Engineer: The target is the tRNA threonylcarbamoyladenosine biosynthesis protein TsaE from Eubacteriales.

Target sequence: MQTLYKTNSPQETFELGEKLAQNLKGGEVICLYGELGAGKTVFAKGLGKGLGLKEEITSPTFTLIQEYELEGQELKFVHMDLYRLQRPEEAEVIGVTDYFKEENICLIEWPEIIQDLLPEERIEISIEGSGELPREIVFTAIKNLVE

Starting minibinder: RNSLEAWEDEDGDLALRVRLAEGQRNRRVTWFVEFEGRRVFVVVSQDRRGDVTIRLFVFDEDGNVRRGVLRTTRTRFIIRLPGLDPAAAELEEE

In silico complex, binder last:
């Protein structure tokens, strides 16, 4: 099932991330696709704001996986940036899949290297567009076929 | 916030300074460091009791991985990897 959004500014992309946060209950795995500069970080910051994060989400050069506490909740927000991974074995040994559980909301940037490790139930978000052009943002909910 | 600094020590070995955020437990953070062409992964976890486990993974050119485990109750420490050998890794208190 796919839903298409069009955003005409970074603020609109941010707000879309905030809106997604309102629908998250725990256990979601969110795969964020898009080229460098498409607006992934802007979307991620909106998502973090909507979840109530006190810290700003950053795209750190050394950090691959970071957990953030959600104030007043048993849930954690887990941000992964897998850009620097070169092979699936690296993701396996560092335990990427350990995070796929009900108490976590996972946001994964550059998920391509771990495609075969992703859970069947997941949210895929693709951001297309660059420069001053509008962004086309596609949400795809991947669910178990028997549902 | 959690942080990692990496440098080459006086012996030419990789040194890593880790500082975990204050006032938090039951957490895990993963870092990547490239040193002398080798790919090094550092996974630091702390349980609810405050016990810290450090898992080190070093890949060689062929994709084989070597592993090391260190344990501490400190949230600020230095890890030294003589010869990039995670099994020989040493922990220092900061």
């Amino acid at each position: 099932m796919q839903t298409l959004y069009k955003t005409n500014s970074p603020q609109e992309t941010f707000e879309l991330g905030e809106k997604l946060a309102q629908n998250l209950k725990g256990g979601e795995v969110i795969c964020l696709y898009g080229e460098l500069g498409a607006g992934k970080t802007v979307f991620a910051k909106g998502l973090g704001k909507g979840l109530g994060l006190k810290e700003e989400i950053t795209s750190p050069t050394f950090t691959l996986i970071q957990e953030y506490e959600l104030e007043g909740q048993e849930l954690k927000f887990v941000h992964m940036d897998l850009y620097r991974l070169q092979r699936p074995e690296e993701a396996e040994v560092i335990g990427v899949t350990d995070y796929f559980k009900e108490e976590n909301i996972c946001l994964i940037e550059w998920p391509e290297i771990i495609q075969d490790l992703l859970p069947e139930e997941r949210i895929e978000i693709s951001i297309e567009g660059s420069g001053e052009l509008p962004r086309e943002i596609v949400f795809t909910a991947i669910k178990n076929l028997v549902e | 916030r959690n942080s990692l600094e990496a440098w080459e020590d006086e012996d030419g070995d990789l040194a890593l300074r880790v500082r975990l955020a204050e006032g938090q437990r039951n957490r895990r953070v993963t870092w990547f460091v490239e040193f002398e062409g080798r790919r090094v992964f550092v996974v630091v976890s702390q349980d609810r009791r405050g016990d810290v486990t450090i898992r080190l993974f070093v890949f060689d050119e062929d994709g084989n991985v070597r592993r090391g485990v260190l344990r501490t109750t400190r949230t600020r420490f230095i890890i030294r990897l003589p010869g990039l050998d995670p099994a020989a890794a040493e922990l220092e208190e900061e």

Analyst: Every structure and binding effect here is a computed estimate, not a measurement.

Engineer: Binder Phe41 sits on a strand against target Leu64, Leu85, Glu90 and Ile94. Is F41N predicted to improve binding, or is it a liability?

Analyst: It's a severe liability. Asparagine reaches only Ile94, and binder Arg39 stops resting against target Glu90, though binder Glu61 gains a backbone hydrogen bond to target Arg87. A small polar side chain probably cannot cover this largely hydrophobic patch.

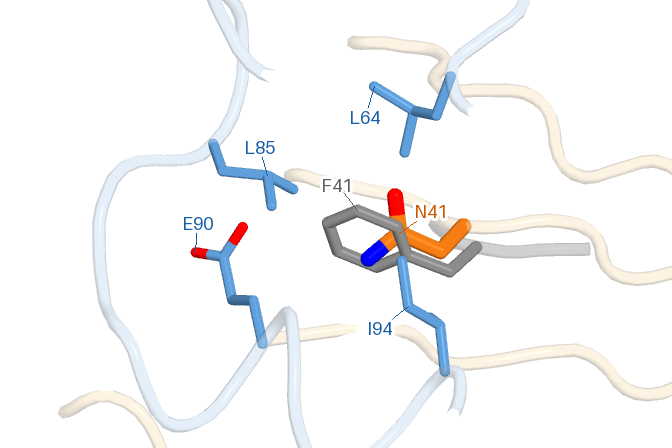
F41N with target Leu64, Leu85, Glu90 and Ile94, showing the old side chain in gray, the new in orange and the target in blue. Only one of the repeated predictions is pictured each time, with dashes for its possible hydrogen bonds; the discussion ignores those that don't recur across predictions.

Engineer: Binder Gln24, in a loop, touches target Glu69. Can Q24Y be expected to benefit binding?

Analyst: Yes, and this mutant becomes the parent sequence. Tyrosine hydrogen-bonds to the backbone of target Glu67. Binder Arg27 now meets Glu67 and Glu69, Arg28 switches its salt bridge from target Asp98 to Glu67, and Val43 eases off target Ile94. The longer reach may anchor the loop to this target strand.

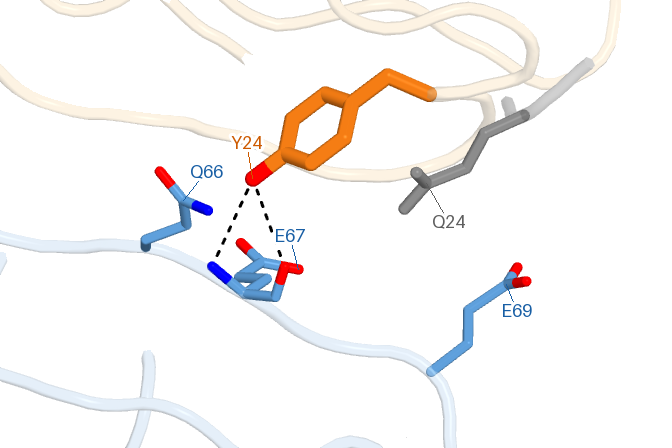
Q24Y with target Gln66, Glu67 and Glu69.

Engineer: Binder Trp31, on a strand, lies against target Phe62 and Thr63, hydrogen-bonding to the latter. Would W31A be predicted to bind better or worse than the parent sequence?

Analyst: About the same. Alanine keeps only Phe62, while binder Val43 regains Ile94. The large ring and its hydrogen bond seem dispensable.

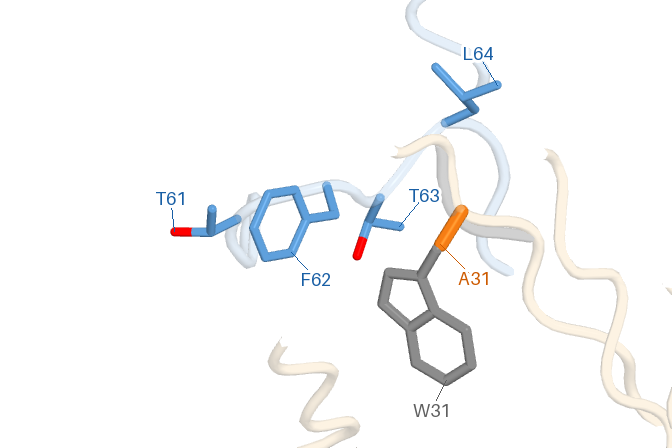
W31A with target Thr61, Phe62, Thr63 and Leu64.

Engineer: On that strand, binder Arg28 forms a backbone hydrogen bond and a salt bridge with target Glu67, and leans on and hydrogen-bonds to target Tyr99. What is the expected outcome of R28Y?

Analyst: Probably greatly diminished binding. Tyrosine touches both residues and pairs with Glu67's backbone, but the salt bridge and the hydrogen bond to Tyr99 go. Binder Tyr24 loses its bond to Glu67, and Arg27 leaves Glu67 and Glu69. The rigid ring may displace these neighbors, outweighing added contact at target Ile94.

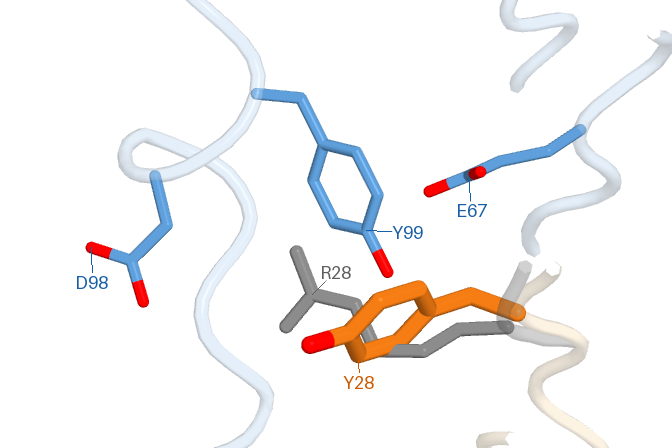
R28Y with target Glu67, Asp98 and Tyr99.

Engineer: Binder Asn2, in a loop, just grazes target Gln66. Is N2I a predicted upgrade or downgrade?

Analyst: Neither; a sideways move. Isoleucine rests against Gln66 and binder Arg28 pairs with Glu67's backbone, but Tyr24 loses its hydrogen bond. The changes may cancel.

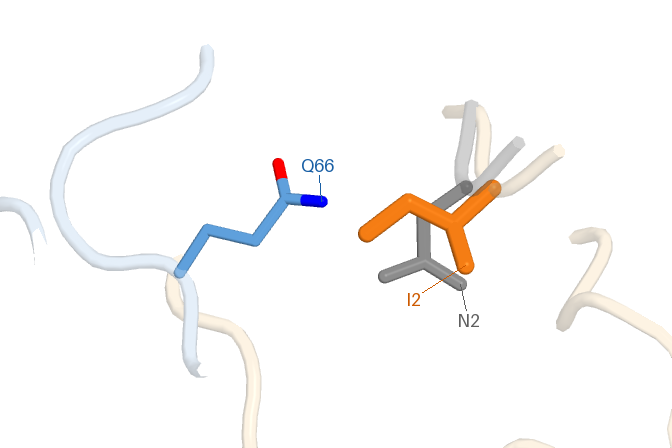
N2I with target Gln66.

Engineer: Binder Val43, a strand residue, only brushes target Ile94. Should V43W help binding or hurt it?

Analyst: Neither; it's predicted to be neutral. Tryptophan merely skims Ile94 and Tyr99. Binder Phe57 gains Ile94, while Thr30 loses target Leu64 and Arg28 its hydrogen bond to Tyr99. The extra bulk apparently finds no pocket.

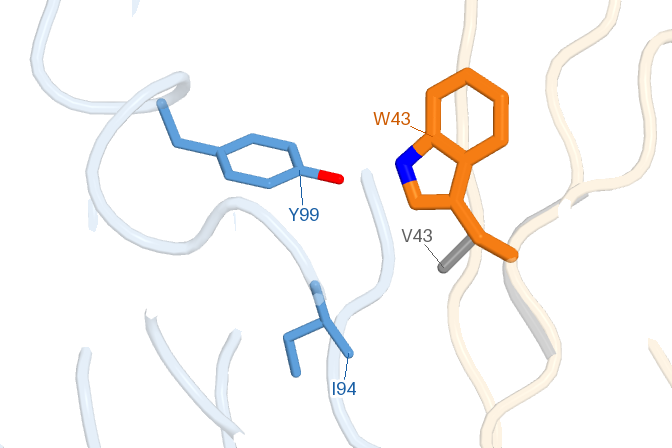
V43W with target Ile94 and Tyr99.

Engineer: Binder Val65, on another strand, meets Val93 in a target helix. Can V65Q be regarded as beneficial?

Analyst: No, it is modelled as inconsequential. Glutamine hardly reaches Val93, binder Val43 settles against Ile94, and Arg28 returns its salt bridge to Asp98. The valine's contact is likely peripheral.

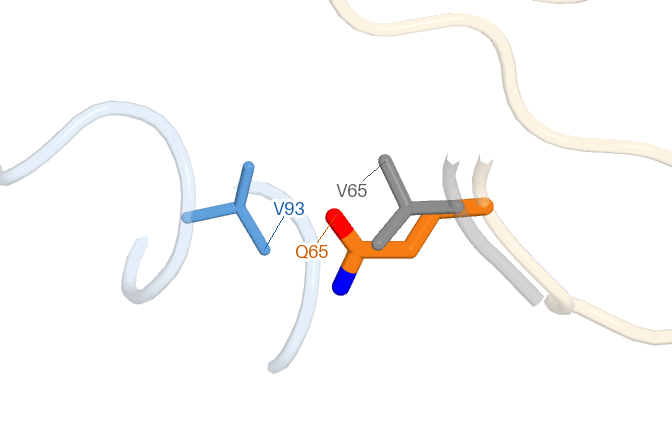
V65Q with target Val93.

Engineer: Back at binder Arg28, between target Glu67 and Tyr99, would R28Q bind better or worse?

Analyst: About the same, by prediction. Glutamine retains hydrogen bonds to Glu67's backbone and Tyr99, though binder Thr30 loses Ile94. The salt bridge disappears, so lost charge alone is unlikely to explain R28Y.

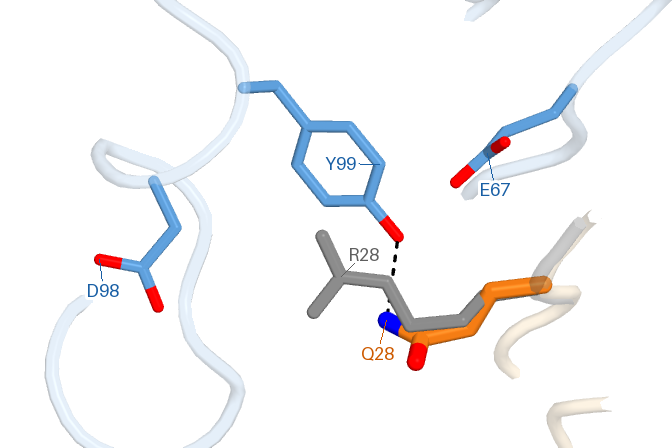
R28Q with target Glu67, Asp98 and Tyr99.

Engineer: The parent sequence still has Trp31 against target Phe62 and hydrogen-bonded to Thr63. What is expected from W31Y?

Analyst: Probably improved binding, and the replacement joins Q24Y in the parent sequence. Tyrosine touches both residues without the hydrogen bond, and binder Ala6 now reaches Phe62. The smaller ring may let the sheet close around Phe62 while keeping the Thr63 contact that alanine gave up.

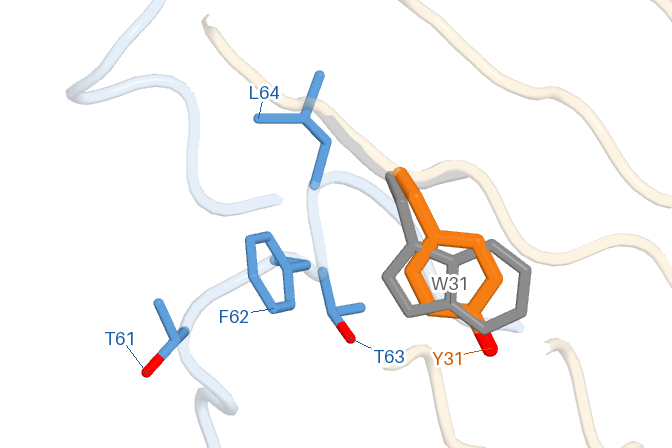
W31Y with target Thr61, Phe62, Thr63 and Leu64.

Engineer: Binder Phe59 extends from a strand onto target Glu90 and Val93. Is F59Y an upgrade or a downgrade?

Analyst: A sideways move in the prediction. Tyrosine keeps Glu90 but loses Val93, and binder Asn2 hydrogen-bonds to target Gln66. The added hydroxyl seems to find no partner.

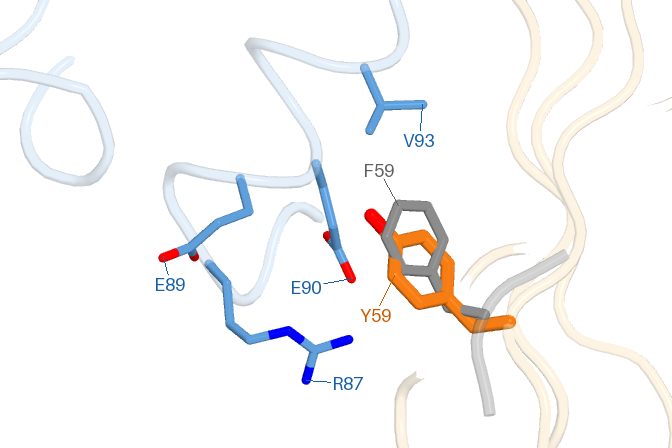
F59Y with target Arg87, Glu89, Glu90 and Val93.

Engineer: Binder Thr30 pairs backbones with target Leu64 and Ile65, and contacts both along with Ile94. Is T30F predicted to be a help or a liability?

Analyst: It's neutral. Phenylalanine trades side-chain contact with Leu64 for Tyr99, and binder Arg27 hydrogen-bonds to Glu67's backbone. The strand pairing survives and probably matters more than side-chain size.

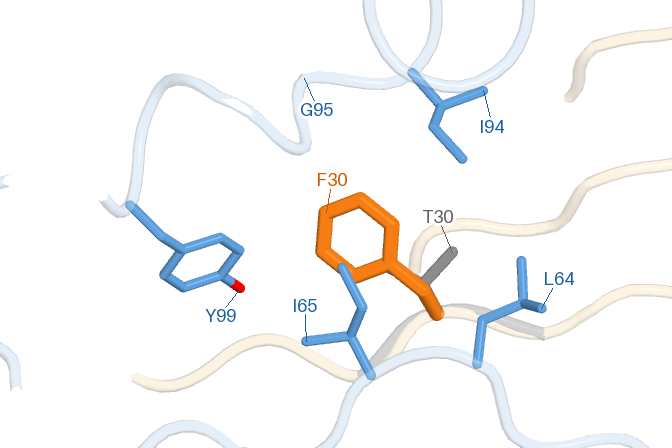
T30F with target Leu64, Ile65, Ile94, Gly95 and Tyr99.

Engineer: Returning to binder Phe59, over target Glu90 and Val93, can F59W be expected to benefit binding?

Analyst: No, it is inconsequential. Tryptophan keeps both and adds target Glu89, and binder Asn2 again bonds to Gln66. Covering more of this acidic helix surface apparently earns little.

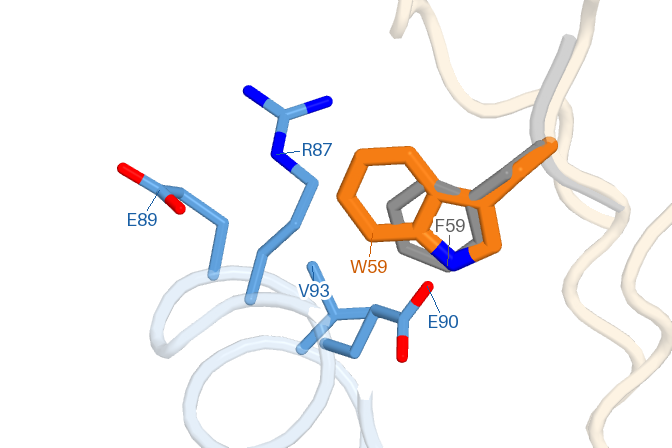
F59W with target Arg87, Glu89, Glu90 and Val93.

Engineer: Binder Arg27, on the pairing strand, lies along target Glu67, Glu69 and Lys76. Would R27S be predicted to bind better or worse?

Analyst: About the same. Serine is only faintly in touch with them, suggesting that arginine's length and charge contribute little.

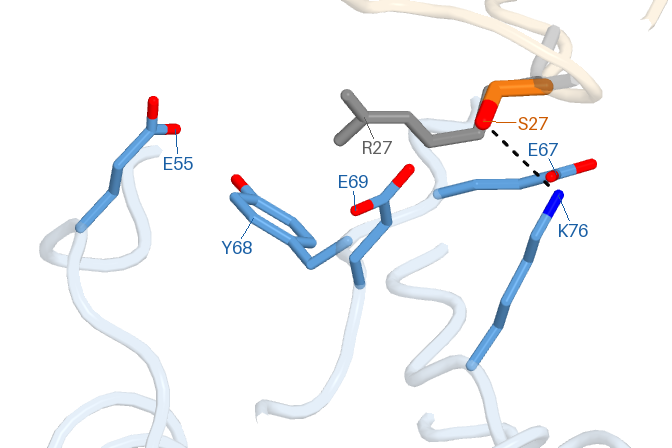
R27S with target Glu55, Glu67, Tyr68, Glu69 and Lys76.

Engineer: And what is expected of R27M, replacing that arginine beside the same target residues?

Analyst: Probably unchanged binding. Methionine keeps those contacts and adds target Tyr68. As with serine, the site seems indifferent to the side chain.

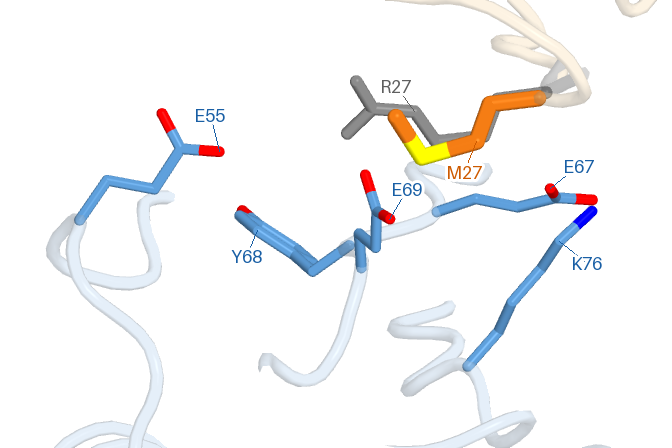
R27M with target Glu55, Glu67, Tyr68, Glu69 and Lys76.

Engineer: Binder Arg28 still engages target Glu67 and Tyr99. Is R28I a predicted upgrade or downgrade?

Analyst: Neither. Isoleucine touches Glu67 and keeps the backbone hydrogen bond, but loses the salt bridge and Tyr99. Both therefore look dispensable, which points to tyrosine's disturbance of its neighbors as the trouble with R28Y.

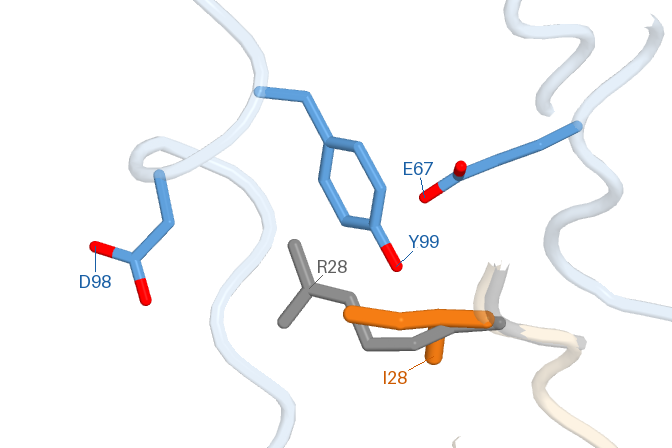
R28I with target Glu67, Asp98 and Tyr99.

Engineer: Which design comes out best?

Analyst: The Q24Y/W31Y mutant, predicted to bind far better than the start, with a confidently modelled interface.

Its sequence: RNSLEAWEDEDGDLALRVRLAEGYRNRRVTYFVEFEGRRVFVVVSQDRRGDVTIRLFVFDEDGNVRRGVLRTTRTRFIIRLPGLDPAAAELEEE

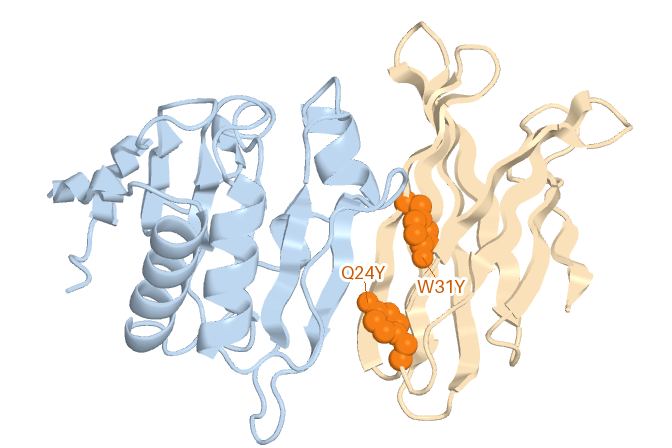
The final complex, with the target pale blue, the binder pale orange and the Q24Y/W31Y side chains as orange spheres.

Engineer: What does this target want from a binder?

Analyst: The predictions favor a strand whose backbone, at binder positions 28, 30 and 32, hydrogen-bonds along target Phe62 to Glu67. They favor a large hydrophobic side chain, Phe41, over target Leu64, Leu85 and Ile94, with tyrosine at binder 24 reaching Glu67's backbone and tyrosine at 31 against Phe62 and Thr63. Binder Arg39 also forms a salt bridge with target Glu90, though no mutant tests it.

Binder positions 2, 27, 30, 43, 59 and 65 tolerate the replacements tried without predicted gain, and 28 accepts arginine, glutamine or isoleucine. The predictions argue against a small polar residue at 41, tyrosine at 28, and assuming that more bulk means tighter binding.